# Designing a minibinder against a fish acylphosphatase

How can a small helical protein get a grip on a surface that mixes loop backbone, charged groups and greasy side chains? Polar atoms give up their water when buried and need new partners, while nonpolar ones need a close fit. That is the problem posed by this site on an acylphosphatase from the Percomorphaceae.

The target sequence: MSADDSAGSNLVSVDFEVFGHVQGVCFRMYTEKEGLRLGLVGWVKNTYKGTVVGQVQGPANMVEEMKVWLSKEGSPTSRITRASFTNQRTIDKLELSGFKTRF

The starting minibinder, 90 residues long: QSPLLSKAMRALEALLRDRGISEELRRAARAVRRALDDKRFRRLLREDEADEEDSDDAARARFLANEIFDMALDYYYRRGDERRARRLLQ

Predicted complex (target, then binder):
Amino acid sequence: MSADDSAGSNLVSVDFEVFGHVQGVCFRMYTEKEGLRLGLVGWVKNTYKGTVVGQVQGPANMVEEMKVWLSKEGSPTSRITRASFTNQRTIDKLELSGFKTRF
Amino acid sequence: QSPLLSKAMRALEALLRDRGISEELRRAARAVRRALDDKRFRRLLREDEADEEDSDDAARARFLANEIFDMALDYYYRRGDERRARRLLQ
């Protein structure tokens, strides 16, 4: 059973990219941990250009909380300058399982 | 040596001395070690910035150094090896 409530909630998917001092600081591990804490599924990886990218899916309210975390908090030693969110869409069912760090 | 190169070298030393790491992680560590044997890549990490001719190589060098450090920390945290994780963070 999904974590969304039965009224007024829908599942959403959003792609993200996080800029700043976000590689070499365990950002992916903490992203996975936070995603799982919020009941979300997704994936996260580092890019060659020094950013962290990924995708999150789950109840719209929890995805909004994740967007705040990706924009403002991150891992303890990270420093986020901005986060970008794209391809936000309503989905009928989760398209991923678990939350996975990719290397 | 630069902070980023130092971090990468600590991660490589920890991983390559650890007989318990997976074959995949060992292969990744060896590949990064070979890349860092290249004097130009080590220089790119020391200076933090490259001129325009070196931009792709500098980005790749920074990516590899950060990647291996993150992989090592992820490995030790997930196994509960706090001592090894703390050593890497020094």

Nothing here was measured: every structure and every effect on binding comes from prediction. Each step makes one or more changes to the binder and is compared with the parent sequence, the best design up to that point. At the start, the binder meets the target mainly through helix 4.

## 1. What happens with Glu67Thr/Asp70Asn/Met71Pro?

All three positions lie in helix 4. Glu67 and Asp70 each form a salt bridge with the target's Arg28 and a hydrogen bond with its Asn46. Asp70 also hydrogen-bonds to the backbone of the target's Gly24, Val25 and Cys26, while Met71 rests against target Phe103.

The combination is predicted to be severely damaging, and no reliable bound arrangement emerges. Removing two negative charges and putting proline into a helix could each do harm, so the blame cannot be assigned.

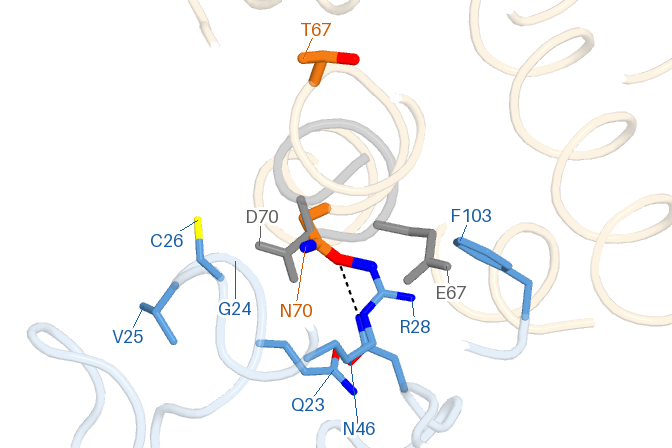
Asp70Asn and Glu67Thr near target Gly24, Val25, Cys26, Arg28 and Asn46, with old side chains in gray, new ones in orange and target residues in blue. The close-ups each come from a single predicted structure, whose polar contacts are dashed; a bond that most other predictions lack is treated as absent in the text.

## 2. What does Met71Arg do?

Here the methionine lying against the target's Phe103 is replaced on its own. The result is expected to be a stronger binder and becomes the parent sequence.

Arg71 touches the same ring. Arginine is long and flexible like methionine, but ends in a flat, positive group that can interact favorably with an aromatic face, which may account for the gain.

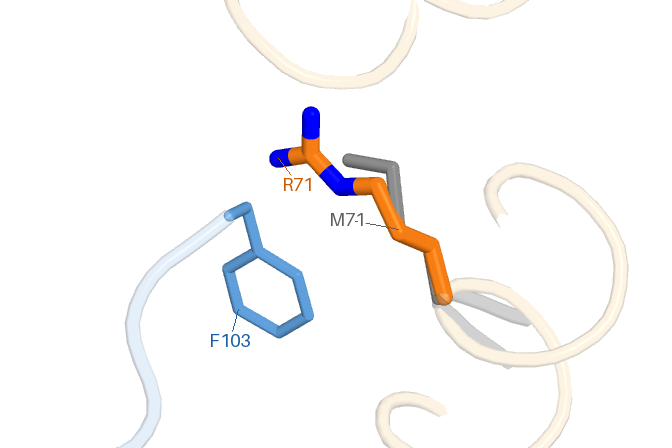
Met71Arg beside target Phe103.

## 3. How does Arg71Leu compare?

Leucine offers the target's Phe103 a branched hydrocarbon in place of the arginine it now meets. This change is predicted to be damaging, and Arg71 stays.

Leu71 still contacts the ring, so contact alone does not explain the difference. Arginine's reach or charge probably supplies something that leucine lacks.

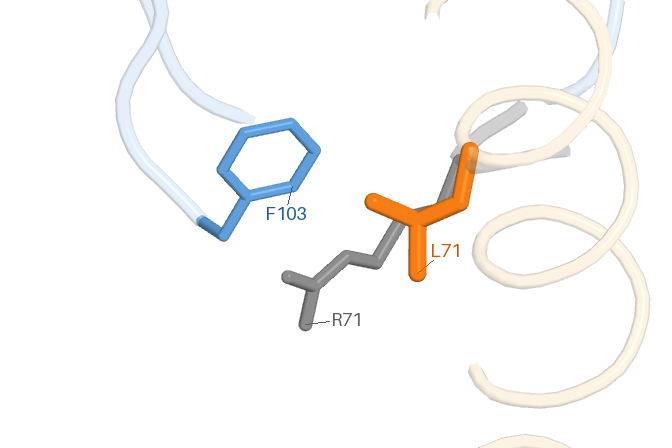
Arg71Leu next to target Phe103.

## 4. What follows from Phe63Pro?

The binder's Phe63, in helix 4, lies across the target's Asn46, Thr47 and Tyr48. With proline there, the design is expected to be a far weaker binder.

Pro63 only grazes Tyr48. Its small ring cannot cover the same patch, and because proline lacks a backbone NH, it may also disturb the helix.

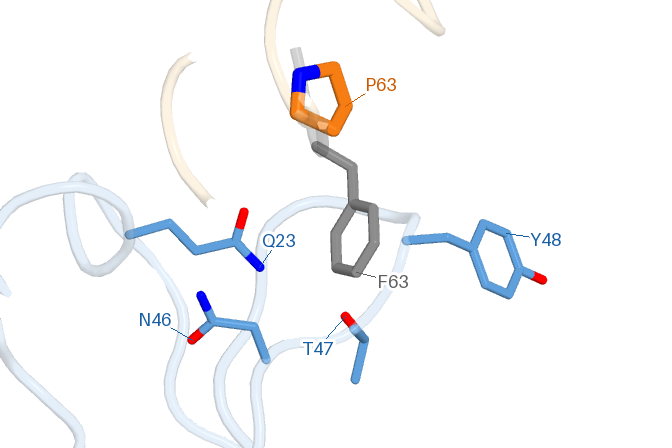
Phe63Pro with target Gln23, Asn46, Thr47 and Tyr48.

## 5. How does the design respond to Asp70Lys?

This change reverses the charge of the binder residue that engages the target's Gly24–Cys26 backbone, Arg28 and Asn46. It is predicted to be highly damaging, leaving no trustworthy model of the complex.

A run of backbone NH groups beside an arginine makes a natural home for an anion. Lysine cannot accept their hydrogen bonds and would probably be repelled by Arg28.

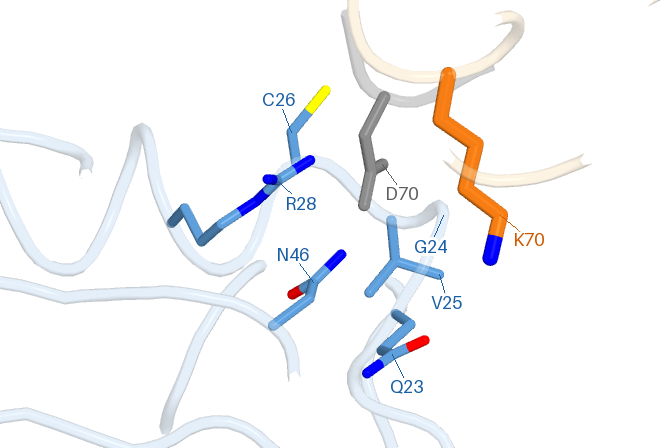
Asp70Lys near target Gly24, Val25, Cys26, Arg28 and Asn46.

## 6. What comes of Phe63Met/Asp74Gln?

Phe63 covers the target's Asn46, Thr47 and Tyr48, and Asp74, further along helix 4, starts out against target Phe103. A much weaker binder is expected from this pair.

Met63 keeps the same neighbors and Gln74 meets target Met29, but the binder's Glu67 and Asp70 both lose their hydrogen bonds to Asn46. Perhaps a ring at position 63 helps to hold that network in place, although either change could be responsible.

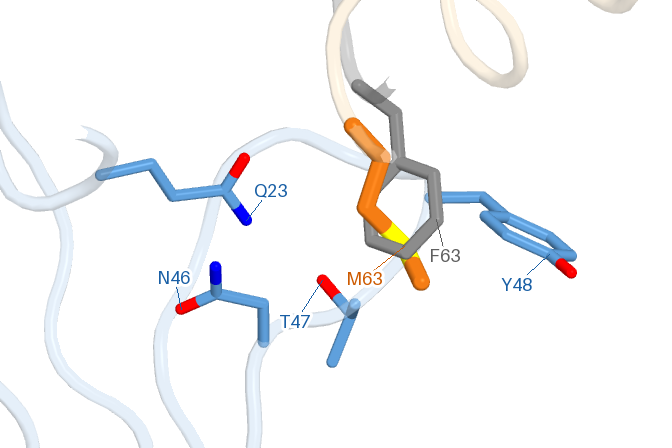
Phe63Met with target Gln23, Asn46, Thr47 and Tyr48.

## 7. Where does Glu67Gln/Leu73Val lead?

Glu67 pairs with the target's Arg28 and Asn46, while Leu73, also in helix 4, leans on target Cys26. Together the changes are predicted to be very damaging.

Val73 still reaches Cys26. Gln67 hydrogen-bonds to Arg28 and touches target Phe103, but the salt bridge and the bond to Asn46 are gone. The missing charge is a plausible cause, though this step cannot separate it from the effect of valine.

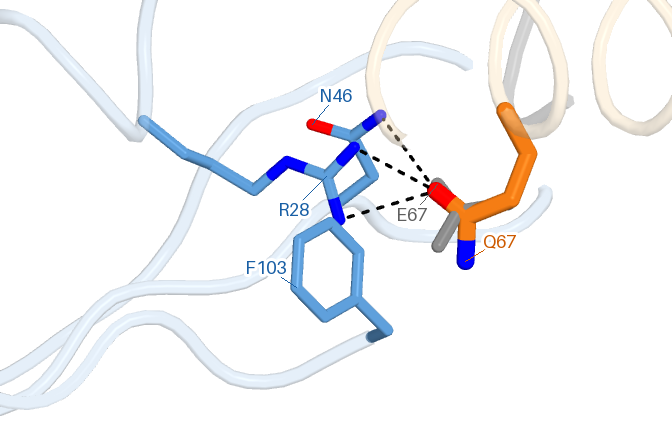
Glu67Gln among target Arg28, Asn46 and Phe103.

## 8. What is the effect of Arg71Ser?

A small polar side chain replaces the arginine that lies against the target's Phe103. The variant is expected to be a weaker binder, so the parent sequence stands.

Ser71 only brushes target Arg28 and Phe103, and Arg28 trades its salt bridge with the binder's Asp70 for one with Asp74. Serine is probably too short to make use of the ring, in keeping with a preference for arginine's reach.

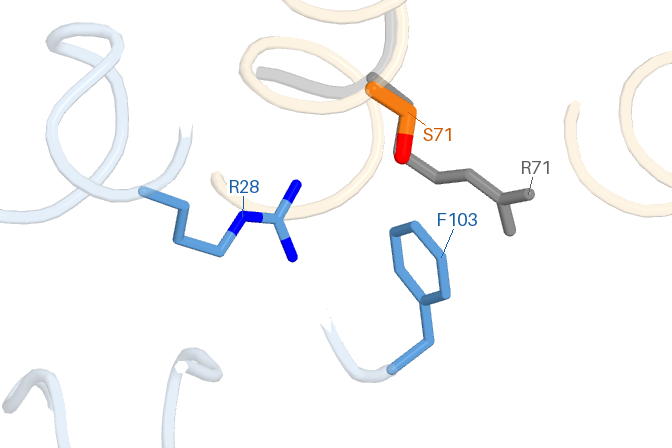
Arg71Ser with target Arg28 and Phe103.

## 9. How does Phe63Tyr/Phe69Ile fare?

Both phenylalanines belong to helix 4, with Phe63 on the target's Asn46, Thr47 and Tyr48 and Phe69 on its Gly24. The pair is predicted to be advantageous, and both changes enter the parent sequence.

Tyr63 and Ile69 keep those partners. Elsewhere, Leu89 in the binder's helix 5 gains contact with target Val25, while Asp70 loses its salt bridge to Arg28. Tyrosine preserves the aromatic cover, and the smaller isoleucine may let helix 5 settle closer, but neither change can be credited alone.

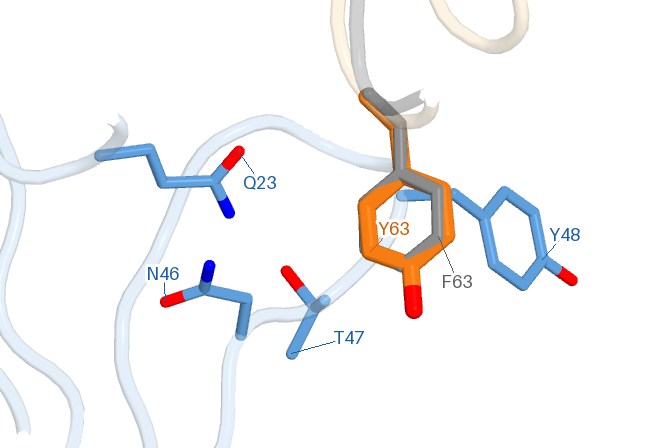
Phe63Tyr beside target Gln23, Asn46, Thr47 and Tyr48.

## 10. What does Arg43Ala do?

Arg43 sits in the binder's helix 3 and has no lasting contact with the target. Its replacement is predicted to be tolerated, with no clear gain, and is not kept.

Ala43 makes no steady contact either. Alanine suits helices, and the interface seems not to depend on this charge.

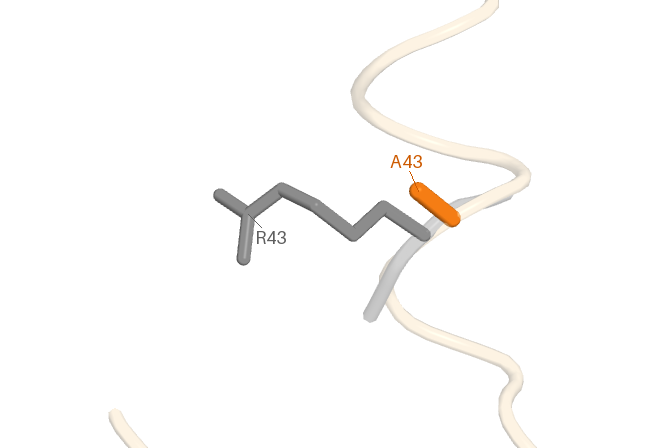
Arg43Ala, with no target residue near enough to draw.

## 11. What happens with Arg30Glu/Lys39Ala?

Neither Arg30 in the binder's helix 2 nor Lys39 in helix 3 consistently touches the target. The variant is expected to bind about as well as the parent sequence, which is retained.

The new residues also stay off the interface. This sizeable shift in net charge probably passes unnoticed because it occurs away from the site.

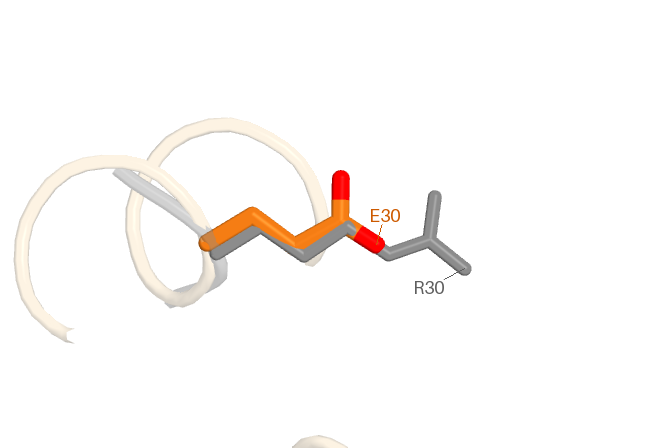
Arg30Glu, with no target residue close enough to show.

## 12. What does Glu67Gln do on its own?

Glu67 still has its salt bridge to the target's Arg28 and its hydrogen bond to Asn46. The swap is predicted to be strongly damaging.

Gln67 hydrogen-bonds to both residues, and the binder's Asp70 comes to rest against Arg28. Because glutamine keeps glutamate's size and partners, the loss points to the negative charge itself. It also suggests that this change could explain step 7 without any help from valine.

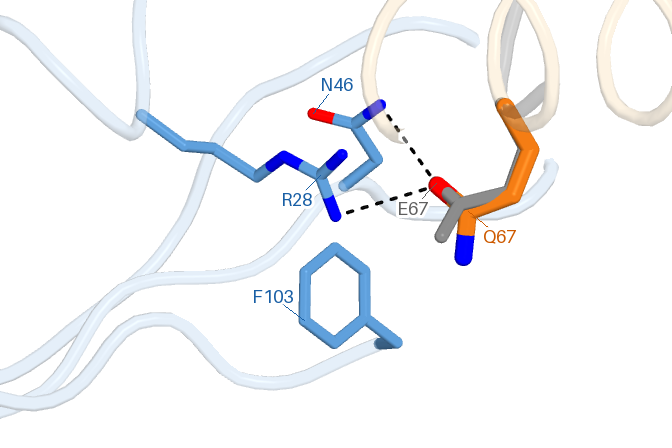
Glu67Gln with target Arg28, Asn46 and Phe103.

## 13. How does Asp70Ala compare?

In the current parent sequence, Asp70 hydrogen-bonds to the target's Gly24–Cys26 backbone and to Asn46, without a salt bridge to Arg28. With alanine, a far weaker binder is expected, and the model finds no dependable placement for it.

Unlike lysine, alanine adds neither bulk nor positive charge. The simplest inference is that the target loop needs the carboxylate, which every replacement tried here removes.

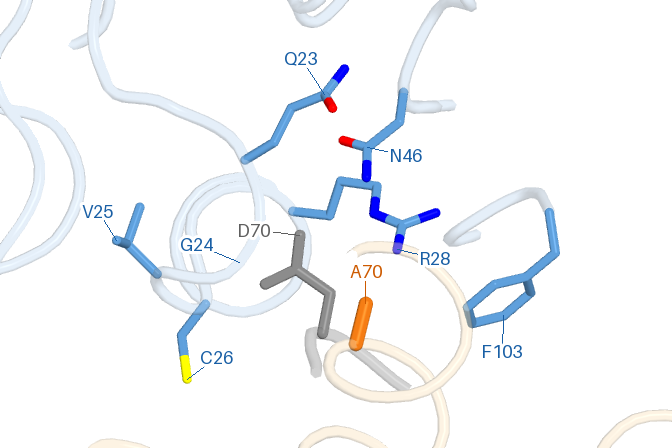
Asp70Ala near target Gly24, Val25, Cys26, Arg28 and Asn46.

## 14. What follows from Leu73Ser/Asp74Met/Tyr77Phe?

Along helix 4, Leu73 now touches the target's Val25 and Cys26, Asp74 just skims its Met29, and Tyr77 lies against Cys26 and Met29. The set is predicted to be advantageous, and all three changes are carried forward.

Met74 nestles among target Met29, Thr101 and Phe103, while Phe77 keeps the tyrosine's partners and Ser73 has only slight contact with Cys26. The binder's Asp70 regains its salt bridge to Arg28, and Leu89 reaches Cys26. A flexible nonpolar chain plausibly suits this greasy patch better than aspartate does, but the benefit belongs to the three changes together.

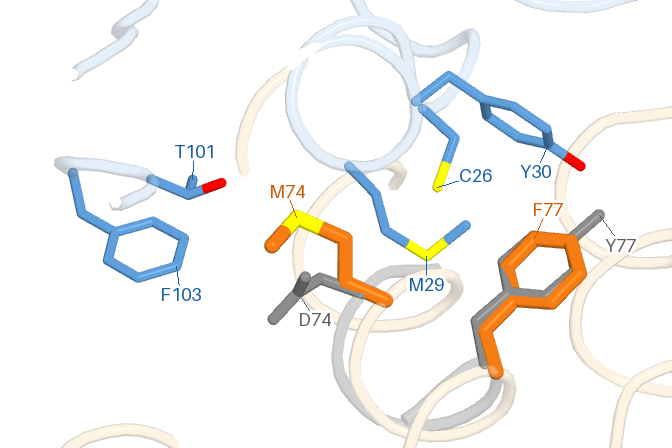
Tyr77Phe and Asp74Met with target Cys26, Met29, Tyr30, Thr101 and Phe103.

## 15. What is the effect of Gln1Pro?

Gln1 lies in the loop at the start of the binder, with no steady target contact. Proline is predicted to be tolerated there but brings no clear benefit, so it is not adopted.

Pro1 likewise stays clear of the target. At the tip of the chain, it presumably has no helix to disrupt.

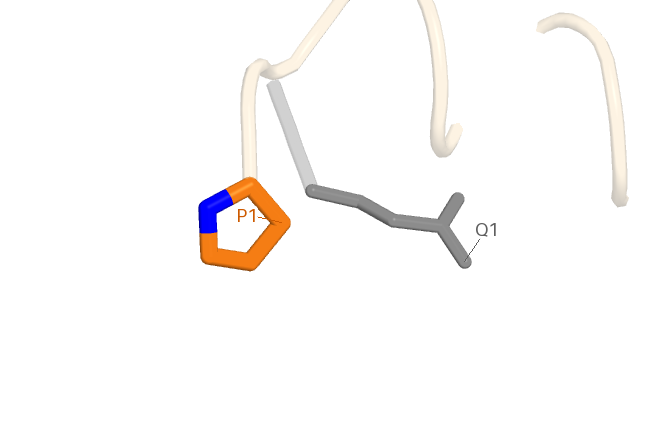
Gln1Pro, with no target residue within drawing range.

## 16. Where does Lys7Arg/Arg87Ala lead?

Lys7 in the binder's helix 1 hydrogen-bonded to the backbone of target Gly24 at the start, but no longer holds a steady contact. Arg87 in helix 5 has none either. Predicted binding is essentially unchanged, and the parent sequence stays.

Arg7 forms a hydrogen bond to the Gly24 backbone, while Ala87 remains off the interface. The added bond may merely replace one to water.

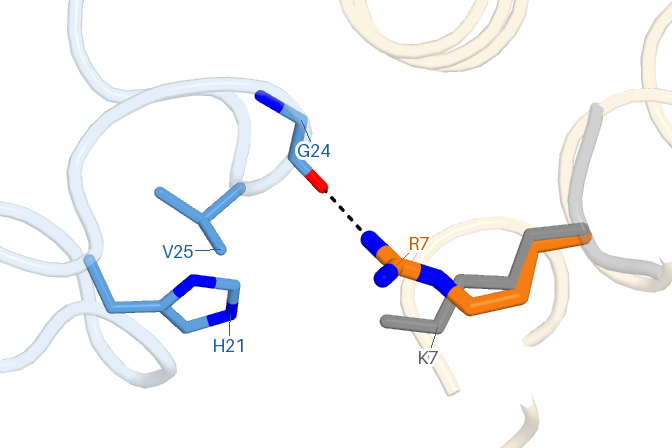
Lys7Arg near target His21, Gly24 and Val25.

## What does this target want from a binder?

The best design comes from step 14 and carries Phe63Tyr/Phe69Ile/Met71Arg/Leu73Ser/Asp74Met/Tyr77Phe. It is expected to be a far stronger binder than the starting design, and its interface is modelled with confidence.

Its sequence: QSPLLSKAMRALEALLRDRGISEELRRAARAVRRALDDKRFRRLLREDEADEEDSDDAARARYLANEIIDRASMYYFRRGDERRARRLLQ

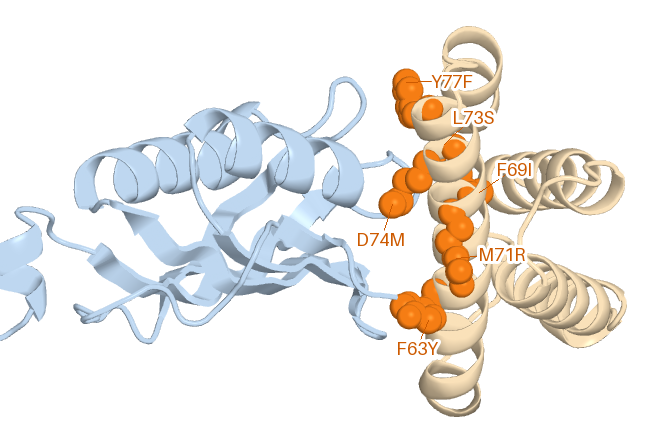
The final complex, with the target in pale blue, the binder in pale orange and side chains that differ from the start as orange spheres.

Above all, the predictions favor two carboxylates on helix 4. Asp70 engages the backbone of the target's Gly24–Cys26 loop, and both it and Glu67 pair with target Arg28 and Asn46.

Around this center, they favor an aromatic ring at binder position 63 over the target's Asn46–Tyr48, and arginine at 71 against its Phe103. Nonpolar Met74 and Phe77 cover the patch around target Met29, while Ile69 and Leu89 meet the loop, though these contacts are not tested singly. The binder's Asn66 touches target Gln23 and Gly24, and its Arg78 forms a salt bridge with target Glu32; neither is varied.

The predictions argue against removing either central charge, even with a look-alike amide, against proline in the binding helix, and against shortening Arg71 to leucine or serine. The changes tried away from the interface make little predicted difference.